# Minibinder mutations against Protein yippee-like

The target is Protein yippee-like from Viridiplantae.

Target sequence: MGRLFIEYLEGRVYCCAGCHQHIAPHSKLISRQFHSKAGRAYLFGDVVNVALGPEEERLMTTGAHVVRDVTCSRCLKALGWRYERAHEPSQRYKEGKTILERVNVVVVHTAASDGARPPRSGYAIGGDDDSSDDECPV

Starting binder sequence: PPKREDYKSEDDYEEAAMDYIEEEIKREMRELGPKFGKKDERRVMERVRELYGEEFYKDNKKNLEFLLMELKIKAKNQ

Here is the predicted structure of the unmutated complex.
Amino acid sequence: MGRLFIEYLEGRVYCCAGCHQHIAPHSKLISRQFHSKAGRAYLFGDVVNVALGPEEERLMTTGAHVVRDVTCSRCLKALGWRYERAHEPSQRYKEGKTILERVNVVVVHTAASDGARPPRSGYAIGGDDDSSDDECPV
Amino acid sequence: PPKREDYKSEDDYEEAAMDYIEEEIKREMRELGPKFGKKDERRVMERVRELYGEEFYKDNKKNLEFLLMELKIKAKNQ
Repeated sequence: MGRLFIEYLEGRVYCCAGCHQHIAPHSKLISRQFHSKAGRAYLFGDVVNVALGPEEERLMTTGAHVVRDVTCSRCLKALGWRYERAHEPSQRYKEGKTILERVNVVVVHTAASDGARPPRSGYAIGGDDDSSDDECPV
Repeated sequence: PPKREDYKSEDDYEEAAMDYIEEEIKREMRELGPKFGKKDERRVMERVRELYGEEFYKDNKKNLEFLLMELKIKAKNQ
């Protein structure tokens, strides 16, 4: 039986901006079109190394949703939320998927290696805000 | 369309390019209306592959497929 473990992701990885914990691989990115009050947000099919808060009902621009806050399991930084249920049928495609707000993550490119070493910090996404339209409000 | 030279990183360029592609898709869906179908989806995907290359296409294929599905859902609820 193994100890509690942190998943290591290879390739293009979205990491916690606070501690560089691996959160999601680019292969799980579904959409970059979302926006919250914090700016651009990414919809992912799956994330790792996070803690989930309690279920909460939130009224969003697209209707009522039940969500759980998503935080980095290592440094506790708020990263986004997971959609548990969407009351509007047109929004049910979001269920089970996770929003990571762009400001809370950085992209690191790990080498494709057979080593099990933690990645070193790569480069971060620049600090520029992309002004974008609110096409997919959360 | 975004030009690679205007961006400091490949990741920033890719994000801008995807934003541009998304706006093109929305325009085409608006222009074709209900006639936008599976052939048009395939044409969009092949155009991205040809204009932006295989690596870009593979890295963003799922994103593009999801966007097409999402936009069709929104159009049905109009």

Every structure and binding effect described here comes from prediction, and none has been measured.

## 1. K26R+F66V

With K26R+F66V, computed binding goes down. In the starting design, which serves as the reference, binder K26 in helix 1 forms a salt bridge with target E135, and binder F66 in helix 3 rests against target I30, S31, L43 and Y93. The candidate has no reliable pose. Arginine keeps the charge, so the smaller valine is the likelier cause, though neither mutation is isolated.

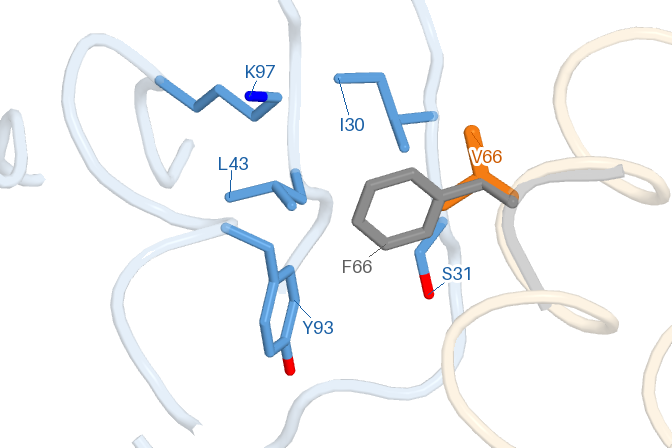
F66V laid onto the reference pose near target I30, L43 and Y93, with the old side chain gray, the new one orange and target residues blue. Here and below, any dashes link polar atoms that lie close in one sampled model; the discussion ignores those that don't recur across predictions.

## 2. D19P+K26Y+E70I

D19P+K26Y+E70I gives a predicted loss. The replaced side chains form salt bridges with target R40 and E135 and a hydrogen bond to target Y93, respectively. Their replacements cannot supply those charges or that bond, and proline may disrupt helix 1. The candidate's placement is too uncertain to separate these effects.

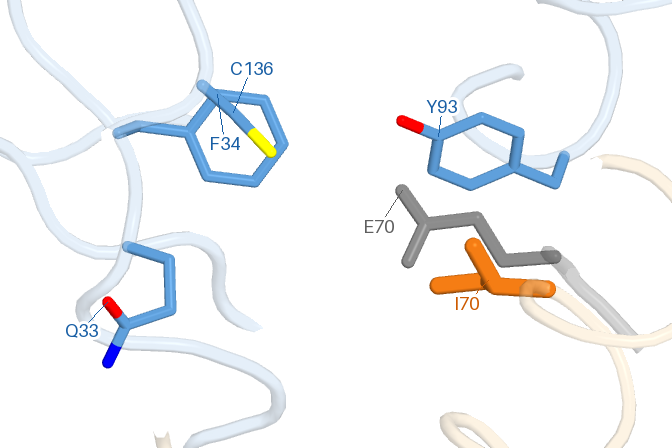
E70I near target Q33, F34, Y93 and C136.

## 3. F66L

F66L alone sends computed binding sharply down, leaving no dependable pose. Leucine is hydrophobic but lacks the broad, flat ring that covers target I30, S31, L43 and Y93. This patch appears to need shape as well as nonpolar character.

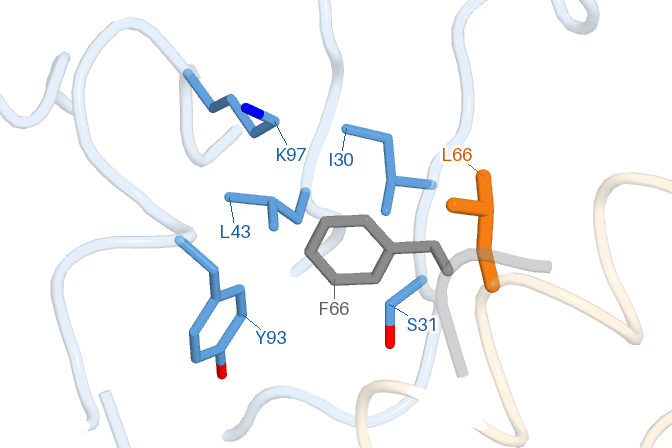
F66L near target I30, S31, L43 and Y93.

## 4. E23N+F66L

For E23N+F66L, the predicted loss is large. Binder E23 lies near target E135, so neutral asparagine should remove a repulsion. Any such relief fails to offset the leucine, and the pose is again uncertain.

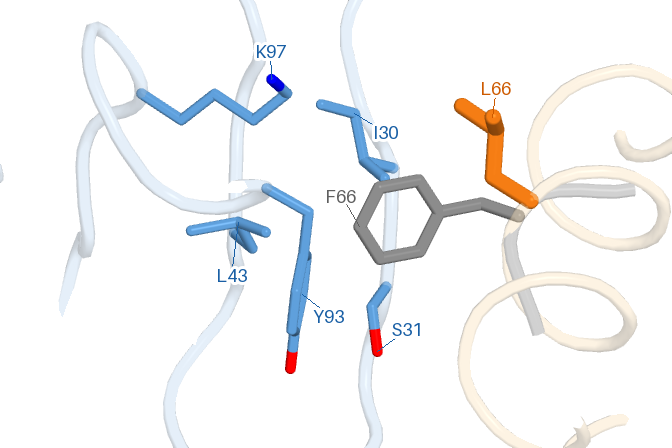
F66L laid onto the reference pose near target I30, L43 and Y93.

## 5. K26T+D59Y+F66Q

Computed binding goes far down with K26T+D59Y+F66Q. The mutations remove the charge paired with target E135, replace a residue that meets target H26 through a backbone hydrogen bond, and put a polar amide at the hydrophobic patch. Without a trustworthy pose, their separate effects are unknown.

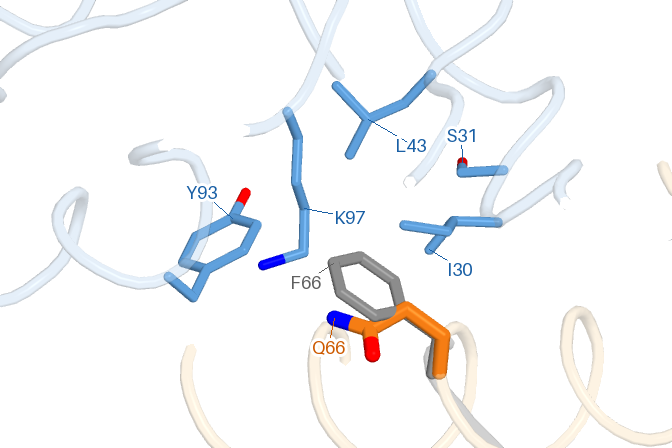
F66Q laid onto the reference pose near target I30, L43 and Y93.

## 6. D59T+F66Y

D59T+F66Y brings a large predicted loss, and the complex cannot be placed confidently. Tyrosine keeps the ring but adds a hydroxyl, which may be hard to accommodate near target I30 and L43. Threonine could also disturb the hydrogen bond with target H26.

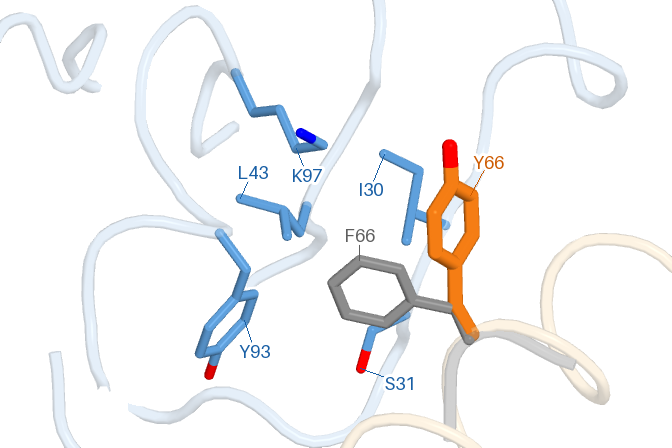
F66Y laid onto the reference pose near target I30, L43 and Y93.

## 7. E15Y+E23N+F66L

With E15Y+E23N+F66L, computed binding goes steeply down. Binder E15 forms salt bridges with target R40 and R102 and a hydrogen bond to target Y42, and tyrosine gives up that charge. No reliable pose emerges, but F66L suffices for that, so the cost of E15Y is unknown.

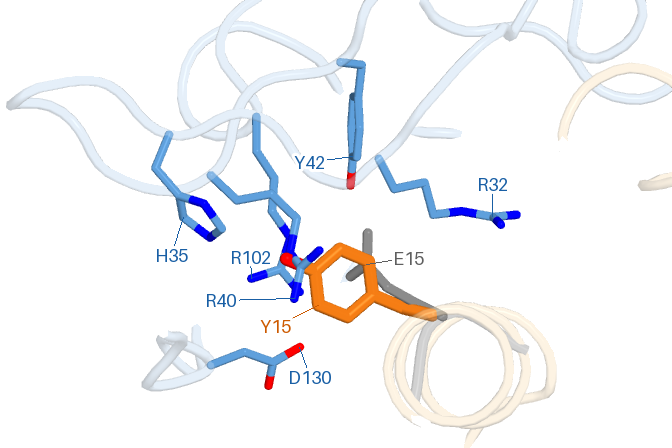
E15Y laid onto the reference pose near target R32, R40, Y42 and R102.

## 8. E22Q+N63Q

E22Q+N63Q gives a large predicted gain, and both mutations are carried into the new reference. Binder N63 only grazes the target loop from L29 to R32. In a shifted pose, the longer Q63 lies against target L29 and I30 and hydrogen-bonds to target R32. Binder Q22 contacts target Q33 much as E22 does. The extra reach at position 63 is a plausible explanation, although removing the charge at 22 may contribute.

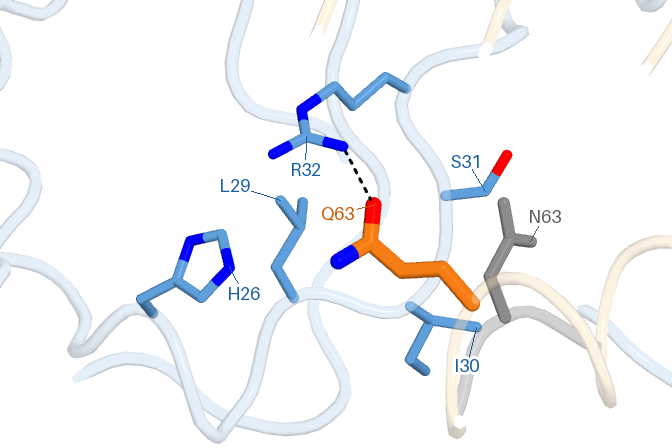
N63Q beside target L29, I30, S31 and R32.

## 9. D11E

Computed binding goes up with D11E, and this candidate becomes the reference. Glutamate keeps the salt bridge with target R12 and trades a hydrogen bond to target H109 for packing against target V107. Binder D12 regains its salt bridge with target R102, while binder E15 loses its packing against target R32. The added methylene probably lets one side chain serve both a charged and a nonpolar neighbor.

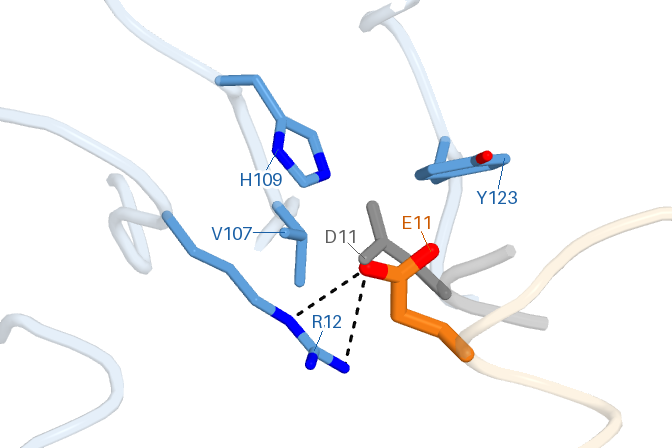
D11E near target R12, V107 and H109.

## 10. E14P+E70D

E14P+E70D produces a predicted loss. Binder P14 touches target R32 but cannot keep the glutamate's salt bridges with target R12 and R32. The shorter D70 loses the hydrogen bond to target Y93 and the packing against target Y93 and C136. The pose shifts, and new bonds from binder E10 to target H109 and binder Q63 to the target L29 backbone evidently do not compensate.

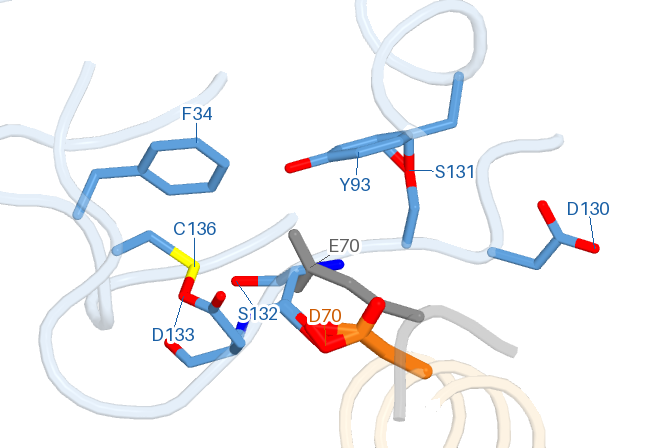
E70D near target F34, Y93 and C136.

## 11. D12N+E15K+D59E

D12N+E15K+D59E drives computed binding far down, with no credible pose. Binder D12 pairs with target R102, and binder E15 with target R40 and R102. Neutralizing one acid and reversing the other probably turns attraction into repulsion. D59E, beside target H26, is chemically milder but is not tested alone.

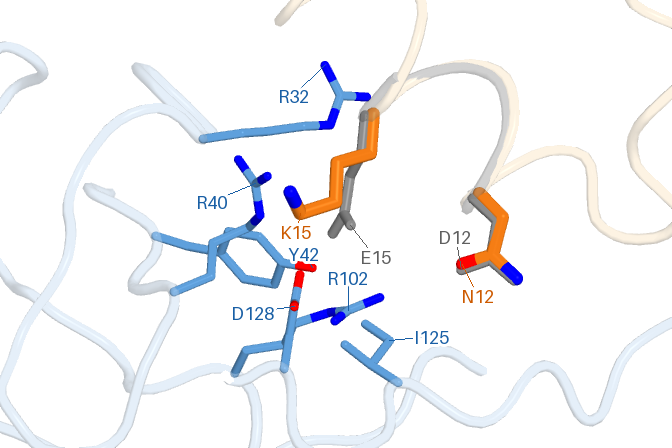
D12N and E15K laid onto the reference pose near target R40, Y42 and R102.

## 12. M18W

The predicted loss from M18W is large. Binder M18 only brushes target R32 and Q33, whereas tryptophan presses against R32. The pose shifts, and binder K62 loses a hydrogen bond to the target S27 backbone. The double ring may be too bulky to fit without displacing the binder.

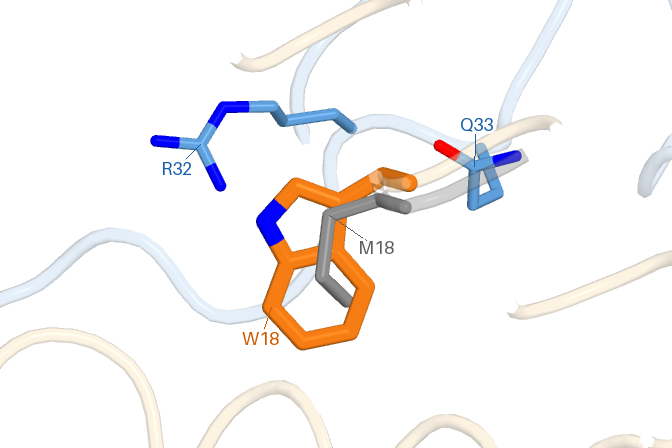
M18W beside target R32 and Q33.

## 13. E14Q+I73A

Computed binding goes down for E14Q+I73A. Binder Q14 still reaches target R12 and R32, but through neutral hydrogen bonds in place of salt bridges. Alanine gives up the isoleucine's packing against target S90 and Y93. Binder E70 also stops packing against Y93, and binder K62 loses its bond to target S27, although binder Q63 gains one to target L29. Either mutation could explain the decline.

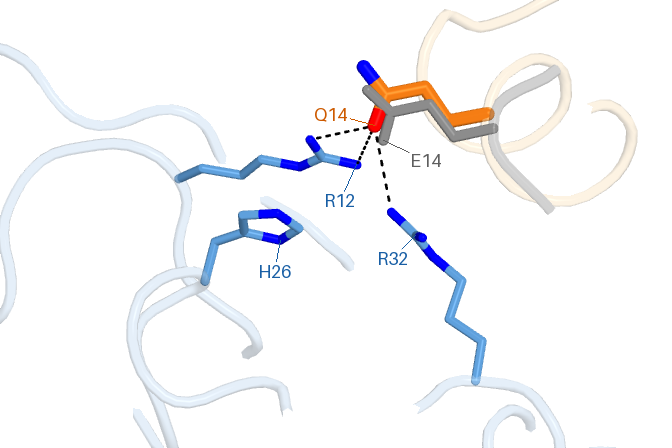
E14Q near target R12, H26 and R32.

## 14. Y20H

Y20H leaves computed binding essentially unchanged, and the reference stays as it is. Neither side chain makes a lasting target contact, which suggests that this helix 1 position matters little to the interface.

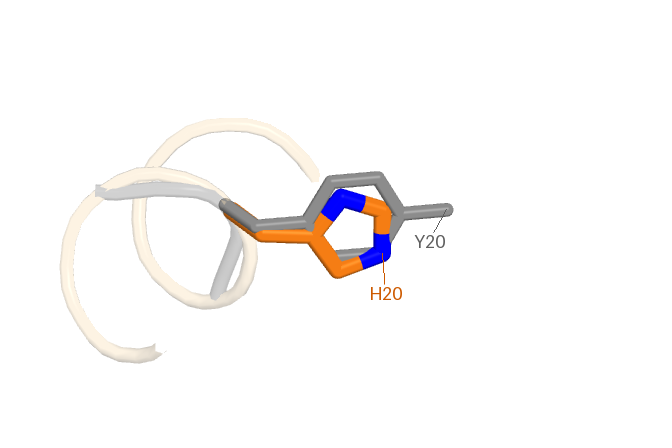
Y20H with the old binder laid onto the new pose and no target residue close enough to draw.

## 15. M18F+Y20H+E54K

M18F+Y20H+E54K yields a predicted gain, and all three mutations enter the reference. Binder F18 packs against target R32, which methionine only grazes, while binder H20 and K54 make no persistent target contact. Binder Q63 gains a hydrogen bond to the target L29 backbone and binder E70 meets target F34, though the bond between binder D59 and target H26 disappears. A ring smaller than tryptophan's may fit better against the arginine, but an indirect effect of E54K cannot be excluded.

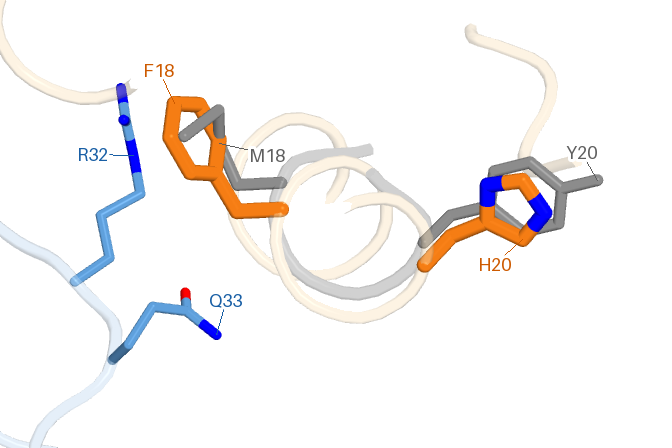
M18F and Y20H, with target R32 and Q33.

## 16. F18E

With F18E, computed binding goes down. Glutamate adds a salt bridge and a backbone hydrogen bond with target R32, along with a hydrogen bond to target Q33. However, the pose shifts, and binder E11 and E70 lose packing against target R12 and F34, respectively, while binder Q22 and Q63 gain some against target Q33 and L29. The local contacts do not explain the loss, which may reflect the repositioning or the cost of stripping water from a charge.

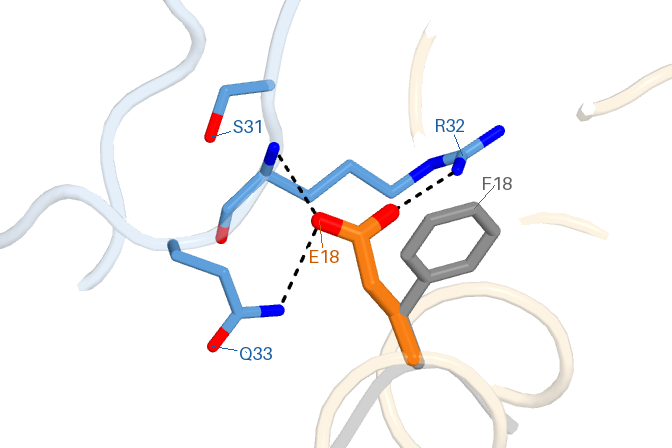
F18E beside target S31, R32 and Q33.

## 17. E11I+K62E+F66W

E11I+K62E+F66W results in a predicted loss. Binder I11 keeps contact with target V107 but gives up target R12, which binder E10 pairs with instead. Position 62 only skims target S27 with either charge. Binder W66 covers target I30, L43 and Y93 and exchanges target S31 for K97. The shifted pose also brings binder D19 near the like-charged target E135, so several causes are plausible.

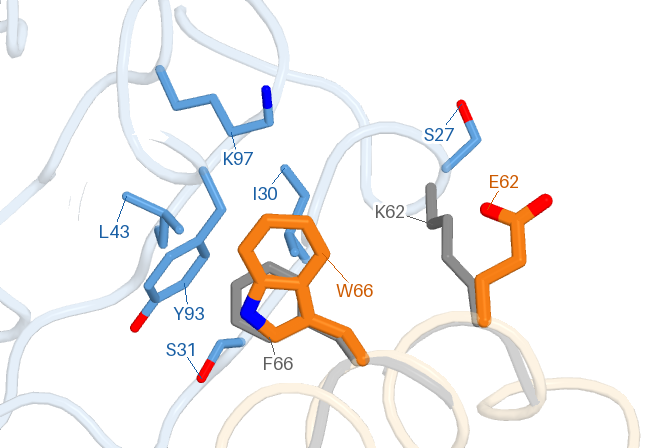
F66W and K62E near target S27, I30, L43, Y93 and K97, with the old binder laid onto the new pose.

## 18. E11N+F66W+I73T

Computed binding goes a long way down with E11N+F66W+I73T. Binder N11 touches target V107 and hydrogen-bonds to target Y42, leaving the salt bridge with target R12 to binder E10. Here binder W66 retains only target I30 and Y93, and binder T73 loses target S90 and Y93. Binder M69 and E70 also lose packing against target Y93 and F34, respectively, suggesting that helix 3 sits more loosely.

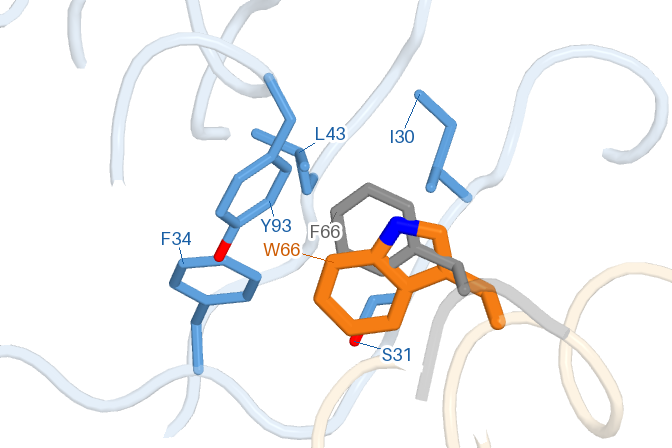
F66W near target I30, F34, L43 and Y93.

## 19. F66E+E70K

F66E+E70K gives a predicted loss. Binder E66 keeps only target I30 from the hydrophobic patch, and binder K70 merely grazes target F34 and Y93, without the glutamate's hydrogen bond. As the pose shifts, binder D59 regains its bond with target H26, but helix 1 loses packing against target R12, R32 and R102. Charge probably substitutes poorly for the ring, though the mutations are not separated.

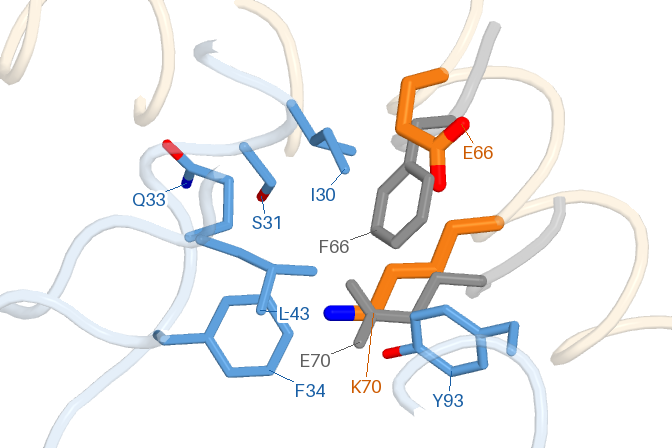
F66E and E70K near target I30, F34, L43 and Y93.

## Final design and target preferences

Candidate 15 is the best overall, with a large predicted gain over the start and a confidently modelled interface. It carries D11E+M18F+Y20H+E22Q+E54K+N63Q.

Final binder sequence: PPKREDYKSEEDYEEAAFDHIQEEIKREMRELGPKFGKKDERRVMERVRELYGKEFYKDNKKQLEFLLMELKIKAKNQ

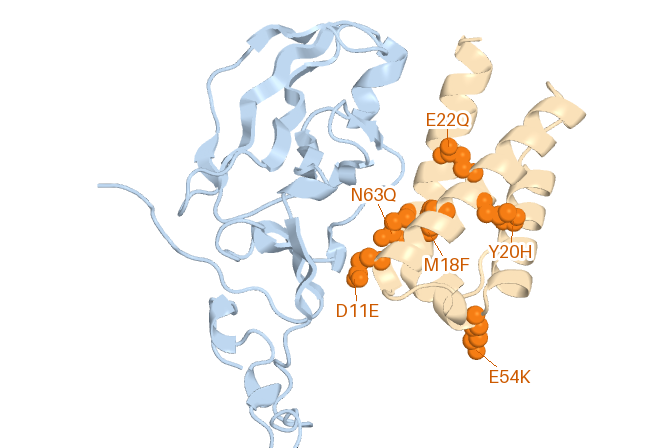
The final complex, with the target pale blue, the binder pale orange and side chains that differ from the start as orange spheres.

On binder helix 1, the predictions favor acids at positions 11, 12, 14, 15 and 19, facing target R12, R32, R40 and R102. Glutamate is preferred to aspartate at 11, where it also reaches target V107. At 18, phenylalanine against target R32 fares better than tryptophan or glutamate.

On binder helix 3, they favor phenylalanine at 66 over target I30, L43 and Y93. Every candidate that replaces it shows a predicted loss, although only leucine is tested alone. Binder M69, E70 and I73 surround target Y93, and the last two appear to need their length and bulk. Glutamine is favored at 63 against the target's L29 loop and at 22 beside target Q33, on evidence from the pair together.

The predictions argue against removing or reversing the acids that face arginines, placing proline in helix 1, or trimming the side chains around target Y93, though this evidence comes mostly from combined mutations. An added contact is of little apparent use if it displaces the rest of the binder.